Student: The target is a glutaredoxin from Methanomicrobiaceae: MEFTHIEGDGHIAVTLFSLSTCGHCKRTKAFLEENGVAYDYIDVDLLDGDTLTEVYDLVKTYNPRGSFPTLVIGERKTVIVGDRLDEIASALELAV

The starting design is a nanobody, numbered sequentially along its chain: EVQLVESGGGLVQAGGSLRLSCVASGIGANLDAMAWYRQPPGNERDWVATILEAATRYADSVKGRFTVSRDNAKNTLYLQMNSLEPEDTATYYCWDLLKKIWGQGTLVTVSS

Computed backbone of the complex, before any changes:
Amino acid sequence: MEFTHIEGDGHIAVTLFSLSTCGHCKRTKAFLEENGVAYDYIDVDLLDGDTLTEVYDLVKTYNPRGSFPTLVIGERKTVIVGDRLDEIASALELAV
Amino acid sequence: EVQLVESGGGLVQAGGSLRLSCVASGIGANLDAMAWYRQPPGNERDWVATILEAATRYADSVKGRFTVSRDNAKNTLYLQMNSLEPEDTATYYCWDLLKKIWGQGTLVTVSS
Repeated sequence: MEFTHIEGDGHIAVTLFSLSTCGHCKRTKAFLEENGVAYDYIDVDLLDGDTLTEVYDLVKTYNPRGSFPTLVIGERKTVIVGDRLDEIASALELAV
Repeated sequence: EVQLVESGGGLVQAGGSLRLSCVASGIGANLDAMAWYRQPPGNERDWVATILEAATRYADSVKGRFTVSRDNAKNTLYLQMNSLEPEDTATYYCWDLLKKIWGQGTLVTVSS
């Protein structure tokens, strides 16, 4: 399972499950990058075969609806679904 | 237990259009991760299209001609097939990627 790493401030672990053509996913990526946040992401729609099935199953363990984006933050695995930028900022303790 | 039932197949002239349906029924039925396959006479099943949540992907041979969609209120997956060619003749199956369940298939015959 290969994630793409984006450099930034990495003191809080950030994992993003996304679709490559999803507007809300693009807004989430842009928000993280504009705020200098390190994160790992995977575009689930670009996966094939068993890998796609395994990753989508994993997404559903965090977000039973299986919707995108699904963002997982920190060791406690705080899950934010959708491009809820205010919630993301709060979870990452970003200045508002 | 989830069951998949395809329908909408039939005989159509080359250049024509046809819409296939796949109805999912049973407890836990869900259309988030679905695919269409086809089996030409005397051949293996070939992948046609996948729908994962909002994203769709297509085999090169059907891009621009086929469109996969779903209606969650009816628990139904669709395959809209346009500009049909004799090479599209096959039994078409829907496939649930997570539950690994096939439908029974619906036959499409494209005549020249």

How does it sit on the target?

Tutor: Every structure and outcome here is a computed prediction, not a measurement. In CDR2, the binder's Leu52 nestles among the target's Val44, Asp45, Leu52 and Tyr56. The binder's Glu53 lies against Ser67 and Phe68, its Ala55 against Leu19 and Asp45, and its Arg57 hydrogen-bonds to the Leu47 backbone and pairs with Asp48.

In CDR1, Asp32 and Ala33 rest against the target's Tyr56, with Asp32 also forming a hydrogen bond to it and a salt bridge to Lys60. In CDR3, Leu97 meets the target's Leu52, and Leu98 meets Tyr56. Mutations are always in the binder, and each design is compared with the template, meaning the best design so far.

Student: Suppose I say Leu52His + Glu53Asn + Arg57Leu would impair recognition of the target. True?

Tutor: True, predicted recognition is severely impaired. No reliable pose emerges. The mutations make a greasy contact polar, shorten the side chain beside the target's Phe68 and remove the charge facing Asp48, but their effects cannot be separated.

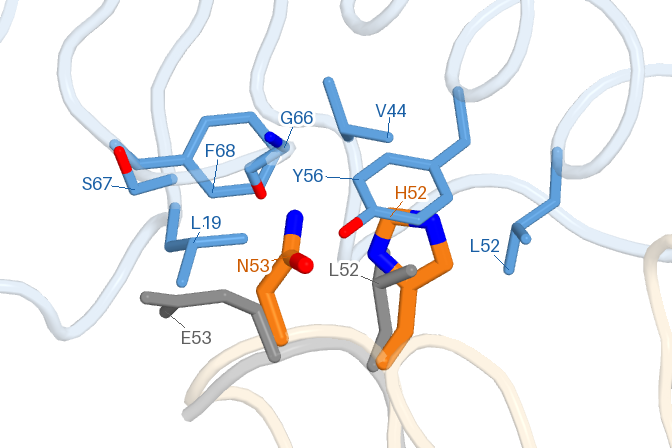
Leu52His + Glu53Asn overlaid on the earlier pose near the target's Val44, Tyr56 and Phe68, with old side chains gray, new ones orange and target residues blue. Throughout, dashed lines are the polar contacts of just the one model drawn; a bond that most other predictions lack is treated as absent in the text.

Student: Should Leu52Gln alone bind worse than the template?

Tutor: Yes, far worse in the prediction, with no dependable pose. Glutamine probably brings an amide among the target's Val44, Leu52 and Tyr56, where it would give up water without finding good replacement partners.

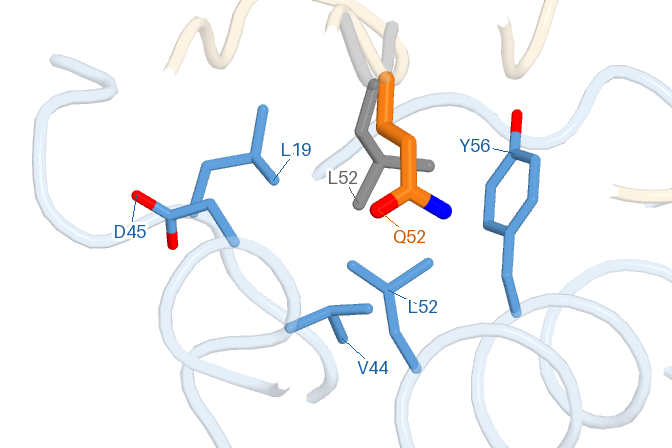
Leu52Gln overlaid on the earlier pose, with the target's Val44, Asp45, Leu52 and Tyr56.

Student: Does Leu52Asn reduce affinity?

Tutor: Yes, it sharply reduces predicted affinity, and the pose is again uncertain. Asparagine is close to leucine in shape, which suggests that this spot needs a nonpolar surface as well as a fit.

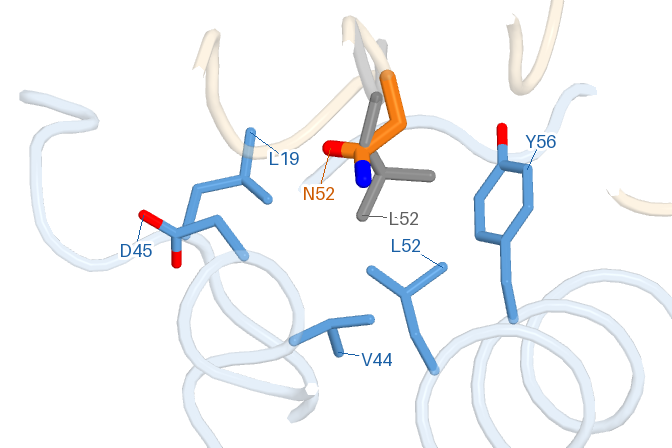
Leu52Asn overlaid on the earlier pose, with the target's Val44, Asp45, Leu52 and Tyr56.

Student: Does Leu52Tyr leave binding intact?

Tutor: No, it badly impairs modelled binding, leaving no trustworthy pose. Tyrosine offers plenty of nonpolar surface, but its long, rigid ring and hydroxyl may not fit where leucine does.

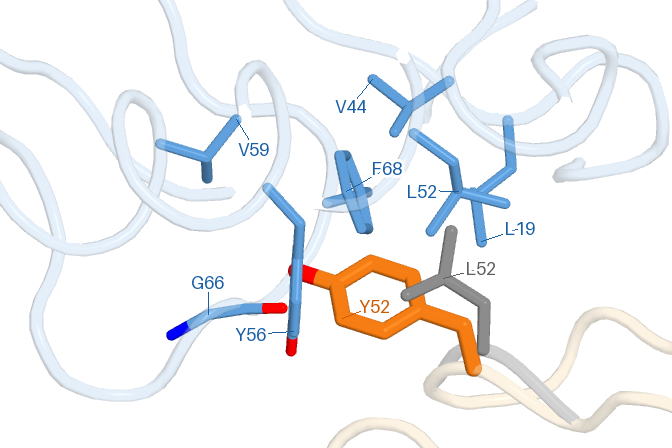
Leu52Tyr overlaid on the earlier pose, with target residues including Val44, Tyr56, Val59 and Phe68.

Student: True or false: Ala33Gly + Leu52Gly makes a weaker binder.

Tutor: True, it is predicted to be much weaker and finds no convincing placement. Both side chains that met the target's Tyr56 are gone. Lost packing and looser loops are plausible causes, though neither mutation is isolated.

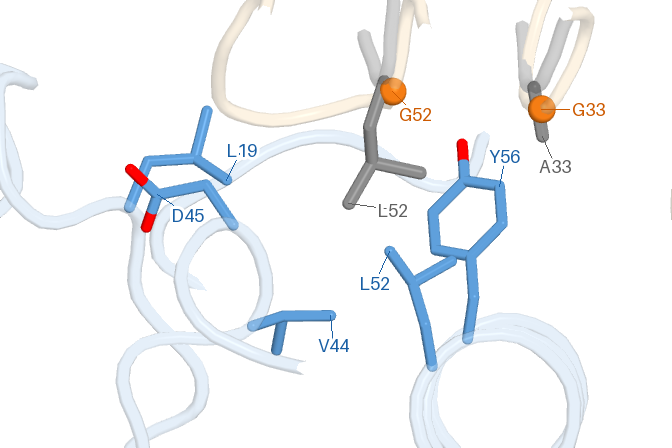
Ala33Gly + Leu52Gly overlaid on the earlier pose, with the target's Val44, Leu52 and Tyr56.

Student: My next claim is that Ala54Gly would impair recognition. Is that so?

Tutor: It is; predicted recognition declines. Ala54 only grazes the target's Leu19, and glycine makes no lasting contact. Although the binder's Leu98 gains contact with Lys60, its Ala55 loses Leu19 and its Asp32 stops leaning on Tyr56. The alanine may help hold CDR2 in shape.

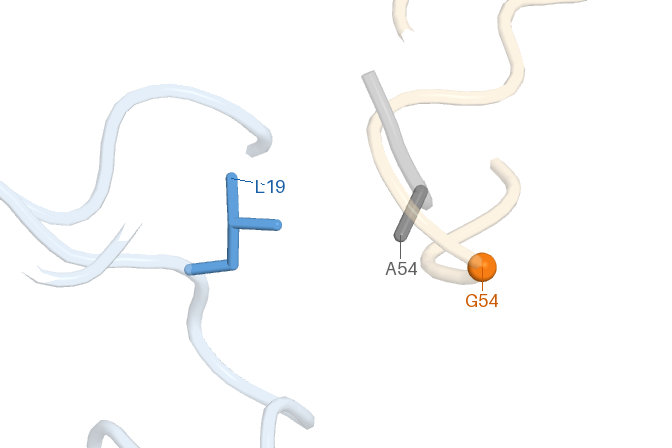
Ala54Gly beside the target's Leu19.

Student: Would you expect Ala33Leu to bind worse than the template?

Tutor: Yes, the prediction is far worse, without a credible pose. Alanine already reaches the target's Tyr56, so leucine probably crowds the ring.

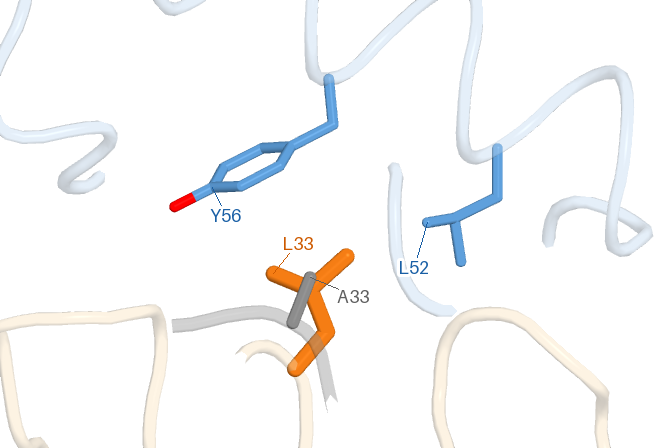
Ala33Leu beside the target's Leu52 and Tyr56.

Student: Does Glu53Met + Arg57Lys + Leu98Thr lower affinity?

Tutor: Yes, computed affinity falls, and the pose is unresolved. Methionine removes a charge near the target's Ser67 and Phe68, lysine offers fewer hydrogen-bond donors near Leu47 and Asp48, and threonine gives Tyr56 less to lean on. Any of these could matter.

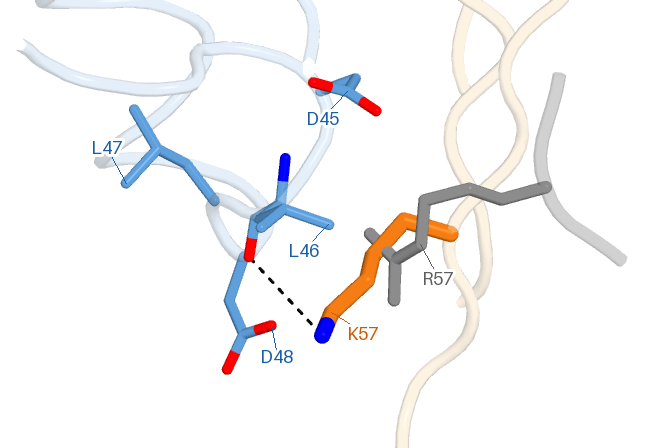
Arg57Lys beside the target's Asp45, Leu46, Leu47 and Asp48.

Student: Does binding survive Leu52Glu + Leu98Tyr?

Tutor: No, predicted binding suffers heavily, and no pose is reliable. Glutamate would put a negative charge into a largely nonpolar spot beside the target's Asp45. That fits the other replacements of the binder's Leu52, but the larger ring at position 98 could contribute too.

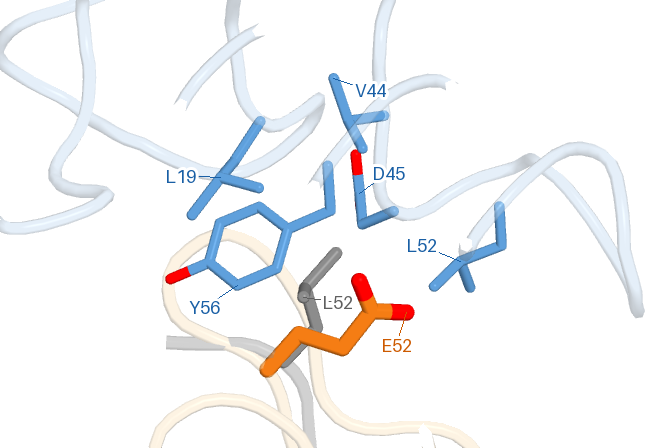
Leu52Glu overlaid on the earlier pose, with the target's Val44, Asp45, Leu52 and Tyr56.

Student: True or false: Leu97Ile weakens the binder.

Tutor: False, it is predicted to bind more strongly, and it becomes the template. Isoleucine keeps the contact with the target's Leu52 and adds a hydrogen bond from its backbone to Thr53, while the binder's Leu98 now reaches Lys60. Branching nearer the backbone may seat CDR3 more favorably.

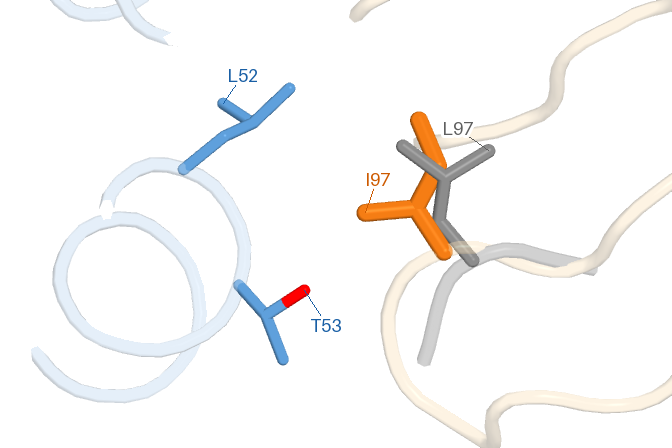
Leu97Ile beside the target's Leu52 and Thr53.

Student: Asn30Asp would impair recognition. True?

Tutor: Not true; predicted recognition improves. Asparagine only brushes the target's Lys60, whereas aspartate forms a salt bridge with it, likely benefiting from opposite charge at nearly the same size. The template now carries Asp30 and Ile97.

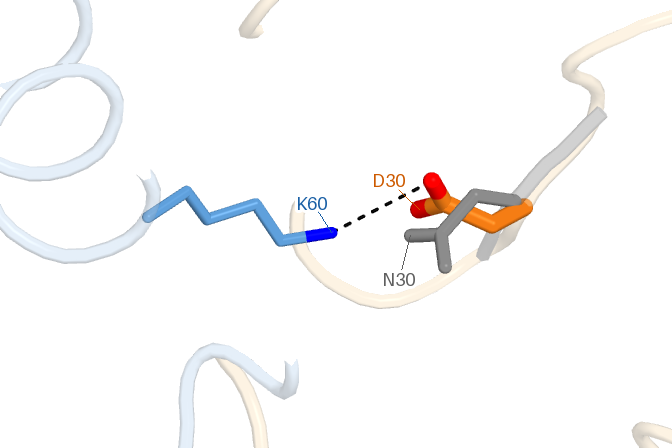
Asn30Asp beside the target's Lys60.

Student: In choosing what to keep, should I expect Ala33Ser + Ala54Gly + Ile97Leu to bind worse than the template?

Tutor: Yes, far worse by prediction. Ser33 adds a hydrogen bond to the target's Tyr56, Leu97 trades Thr53 for Tyr56 and a backbone bond to Lys60, and Gly54 slips away from Leu19. The binder's Trp47 gains contact with Asp48 and Gly49, and its Thr50 with the target's Leu52. However, Asp30 and Asp32 lose their salt bridges to Lys60, and Asp32 no longer leans on Tyr56. Ala54Gly is a suspect, since it hurts alone, but this design cannot assign blame.

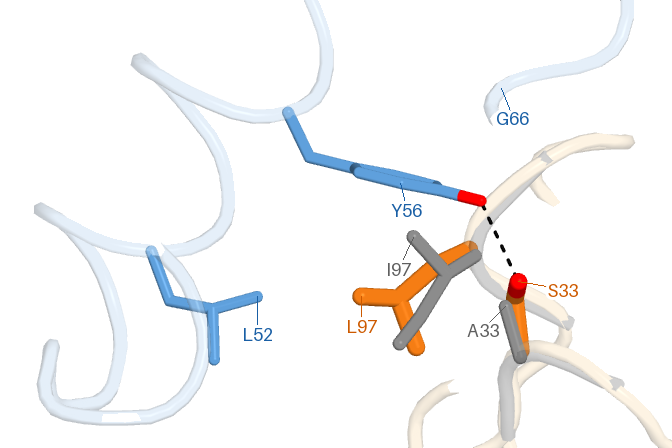
Ile97Leu and Ala33Ser near the target's Leu52, Tyr56 and Gly66, with the old binder overlaid on the new pose.

Student: Does Ala55Val + Leu98Met reduce affinity?

Tutor: Yes, modelled affinity drops greatly. Valine keeps alanine's contacts with the target's Leu19 and Asp45. Methionine stays against Thr53, Tyr56 and Asp57 but loses Lys60. The binder's Asp30 also loses its salt bridge, and its Leu52 parts from the target's Leu52. Either mutation might nudge the loops out of place.

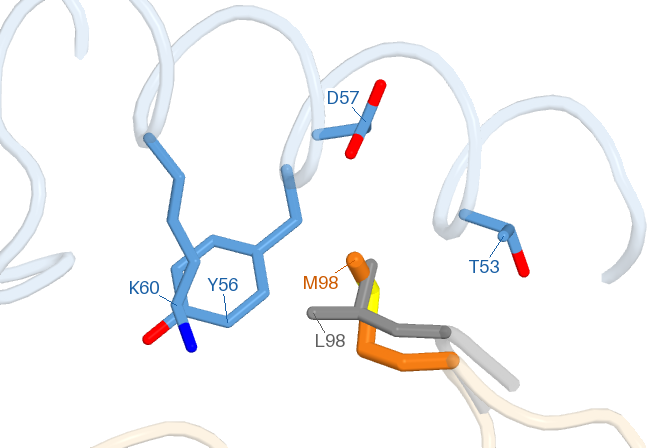
Leu98Met beside the target's Thr53, Tyr56, Asp57 and Lys60.

Student: Does Ala33Ser + Arg57Asn + Ile97Leu leave binding intact?

Tutor: Yes, and predicted binding improves, so all three enter the template. The pose shifts. In the preceding template, the binder's Arg57 touches the target's Leu46 and hydrogen-bonds to the Asp45 backbone; Asn57 bonds to the backbone of Asp45, Leu46 and Leu47. A short amide, able to donate and accept, seems suited to that stretch. Ser33 hydrogen-bonds to Tyr56, and Leu97 leaves Thr53 to lie against the target's Leu52 and Tyr56.

The binder's Trp47 and Thr50 gain, and its Asp30 and Asp32 lose, the same contacts as with Ala33Ser + Ala54Gly + Ile97Leu. The opposite outcomes therefore point to keeping Ala54, gaining Asn57, or both.

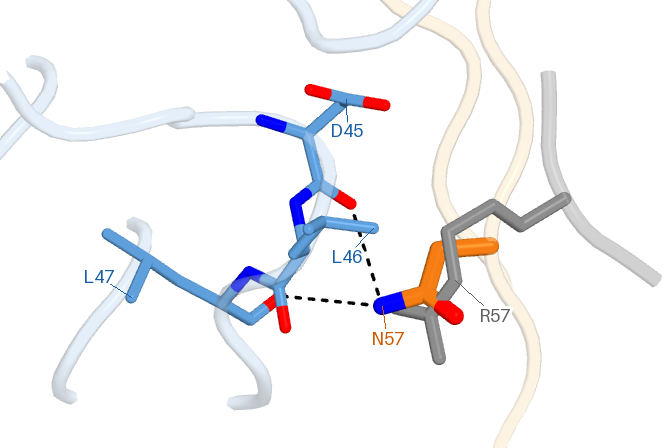
Arg57Asn beside the target's Asp45, Leu46 and Leu47.

Student: True or false: Ser33Leu + Leu98Gly gives a weaker binder.

Tutor: True, much weaker as modelled. Leu33 still touches the target's Tyr56 but cannot make serine's hydrogen bond. Leu98 lies against Tyr56, Lys60 and Arg65, with a backbone bond to Lys60, whereas glycine merely skims Tyr56 and Lys60. The binder's Leu52 also loses Tyr56, and its Glu53 loses a hydrogen bond to the Phe68 backbone. Crowding at 33 and a gap at 98 may both contribute.

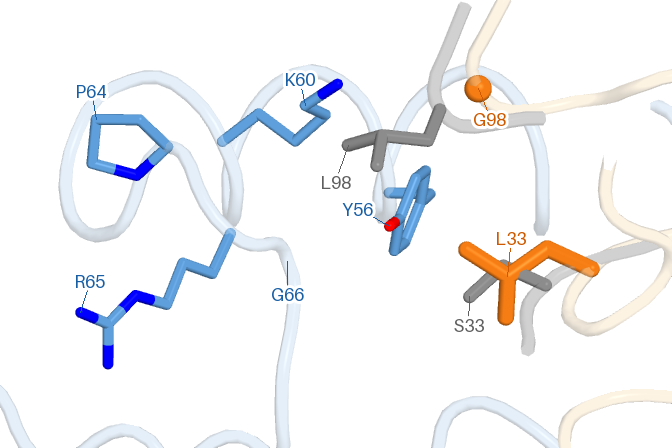
Leu98Gly and Ser33Leu with target residues including Tyr56, Lys60 and Arg65.

Student: Is it true that Thr50Ser + Lys99Arg would impair recognition?

Tutor: No, recognition is predicted to improve, and both join the template. Thr50 rests against the target's Leu52, while serine only lightly touches that residue, Asp45 and Leu47. Neither lysine nor arginine at 99 keeps hold of the target, and the binder's Leu52 loses Tyr56. These contacts do not explain the gain.

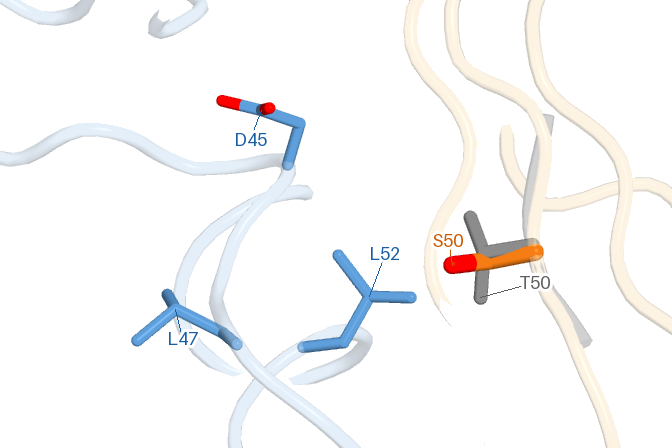
Thr50Ser beside the target's Asp45, Leu47 and Leu52.

Student: Should Leu98Phe bind worse than the template?

Tutor: No, it is predicted to bind about the same, so leucine stays. Phenylalanine keeps the contacts with the target's Tyr56, Lys60 and Arg65, including the backbone bond to Lys60. There seems to be room for a ring but no reward for it.

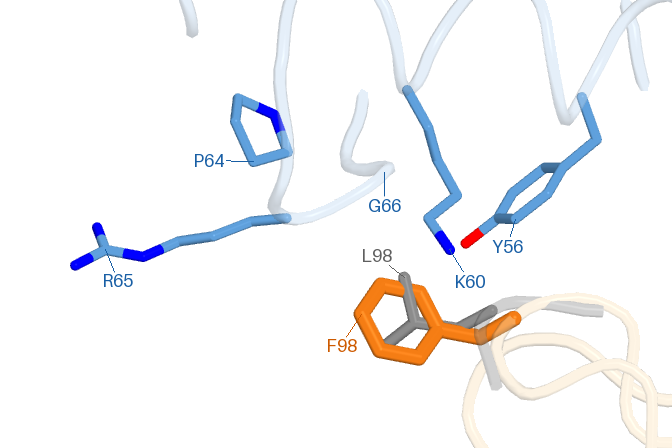
Leu98Phe with target residues including Tyr56, Lys60 and Arg65.

Student: Which design is best overall?

Tutor: The one carrying Asn30Asp + Ala33Ser + Thr50Ser + Arg57Asn + Lys99Arg, with position 97 back at leucine. It has a confidently modelled interface and is predicted to bind far better than the start.

Its sequence is: EVQLVESGGGLVQAGGSLRLSCVASGIGADLDSMAWYRQPPGNERDWVASILEAATNYADSVKGRFTVSRDNAKNTLYLQMNSLEPEDTATYYCWDLLRKIWGQGTLVTVSS

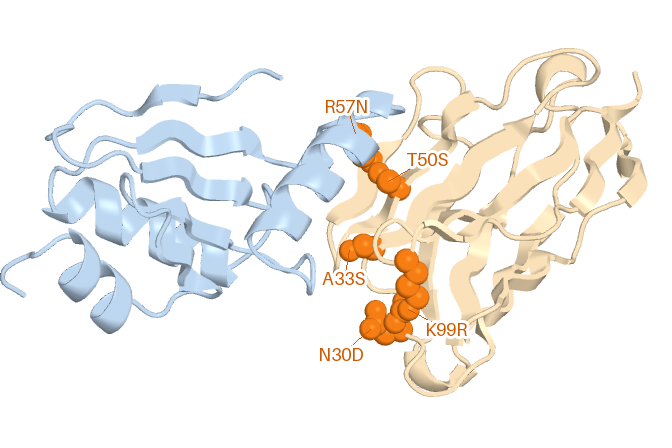
The whole final complex, with the target pale blue, the binder pale orange and side chains that differ from the start as orange spheres.

Student: So what does this target want from a binder?

Tutor: The predictions favor leucine at binder position 52, against the target's Leu19, Val44 and Asp45, with alanines at 54 and 55. They favor a small residue at 33, such as serine bonding to Tyr56, and asparagine at 57 along the Asp45 to Leu47 backbone, though both enter only in combination. In CDR3 they favor leucine or isoleucine at 97, depending on the pose, against the target's Leu52, and leucine or phenylalanine at 98 against Tyr56, Lys60 and Arg65.

Around these, the binder's Trp47 covers Asp48 and Gly49, its Glu53 bonds to the Phe68 backbone, and its Lys100 pairs with Asp57. Aspartate at 30 helps in the earlier pose, but its salt bridge is absent from the final one.

The predictions argue against polar residues or tyrosine at binder position 52, bulk at 33 and glycine at 54. Less certainly, since these appear only in combinations, they disfavor shrinking 52 or 98 and pairing valine at 55 with methionine at 98.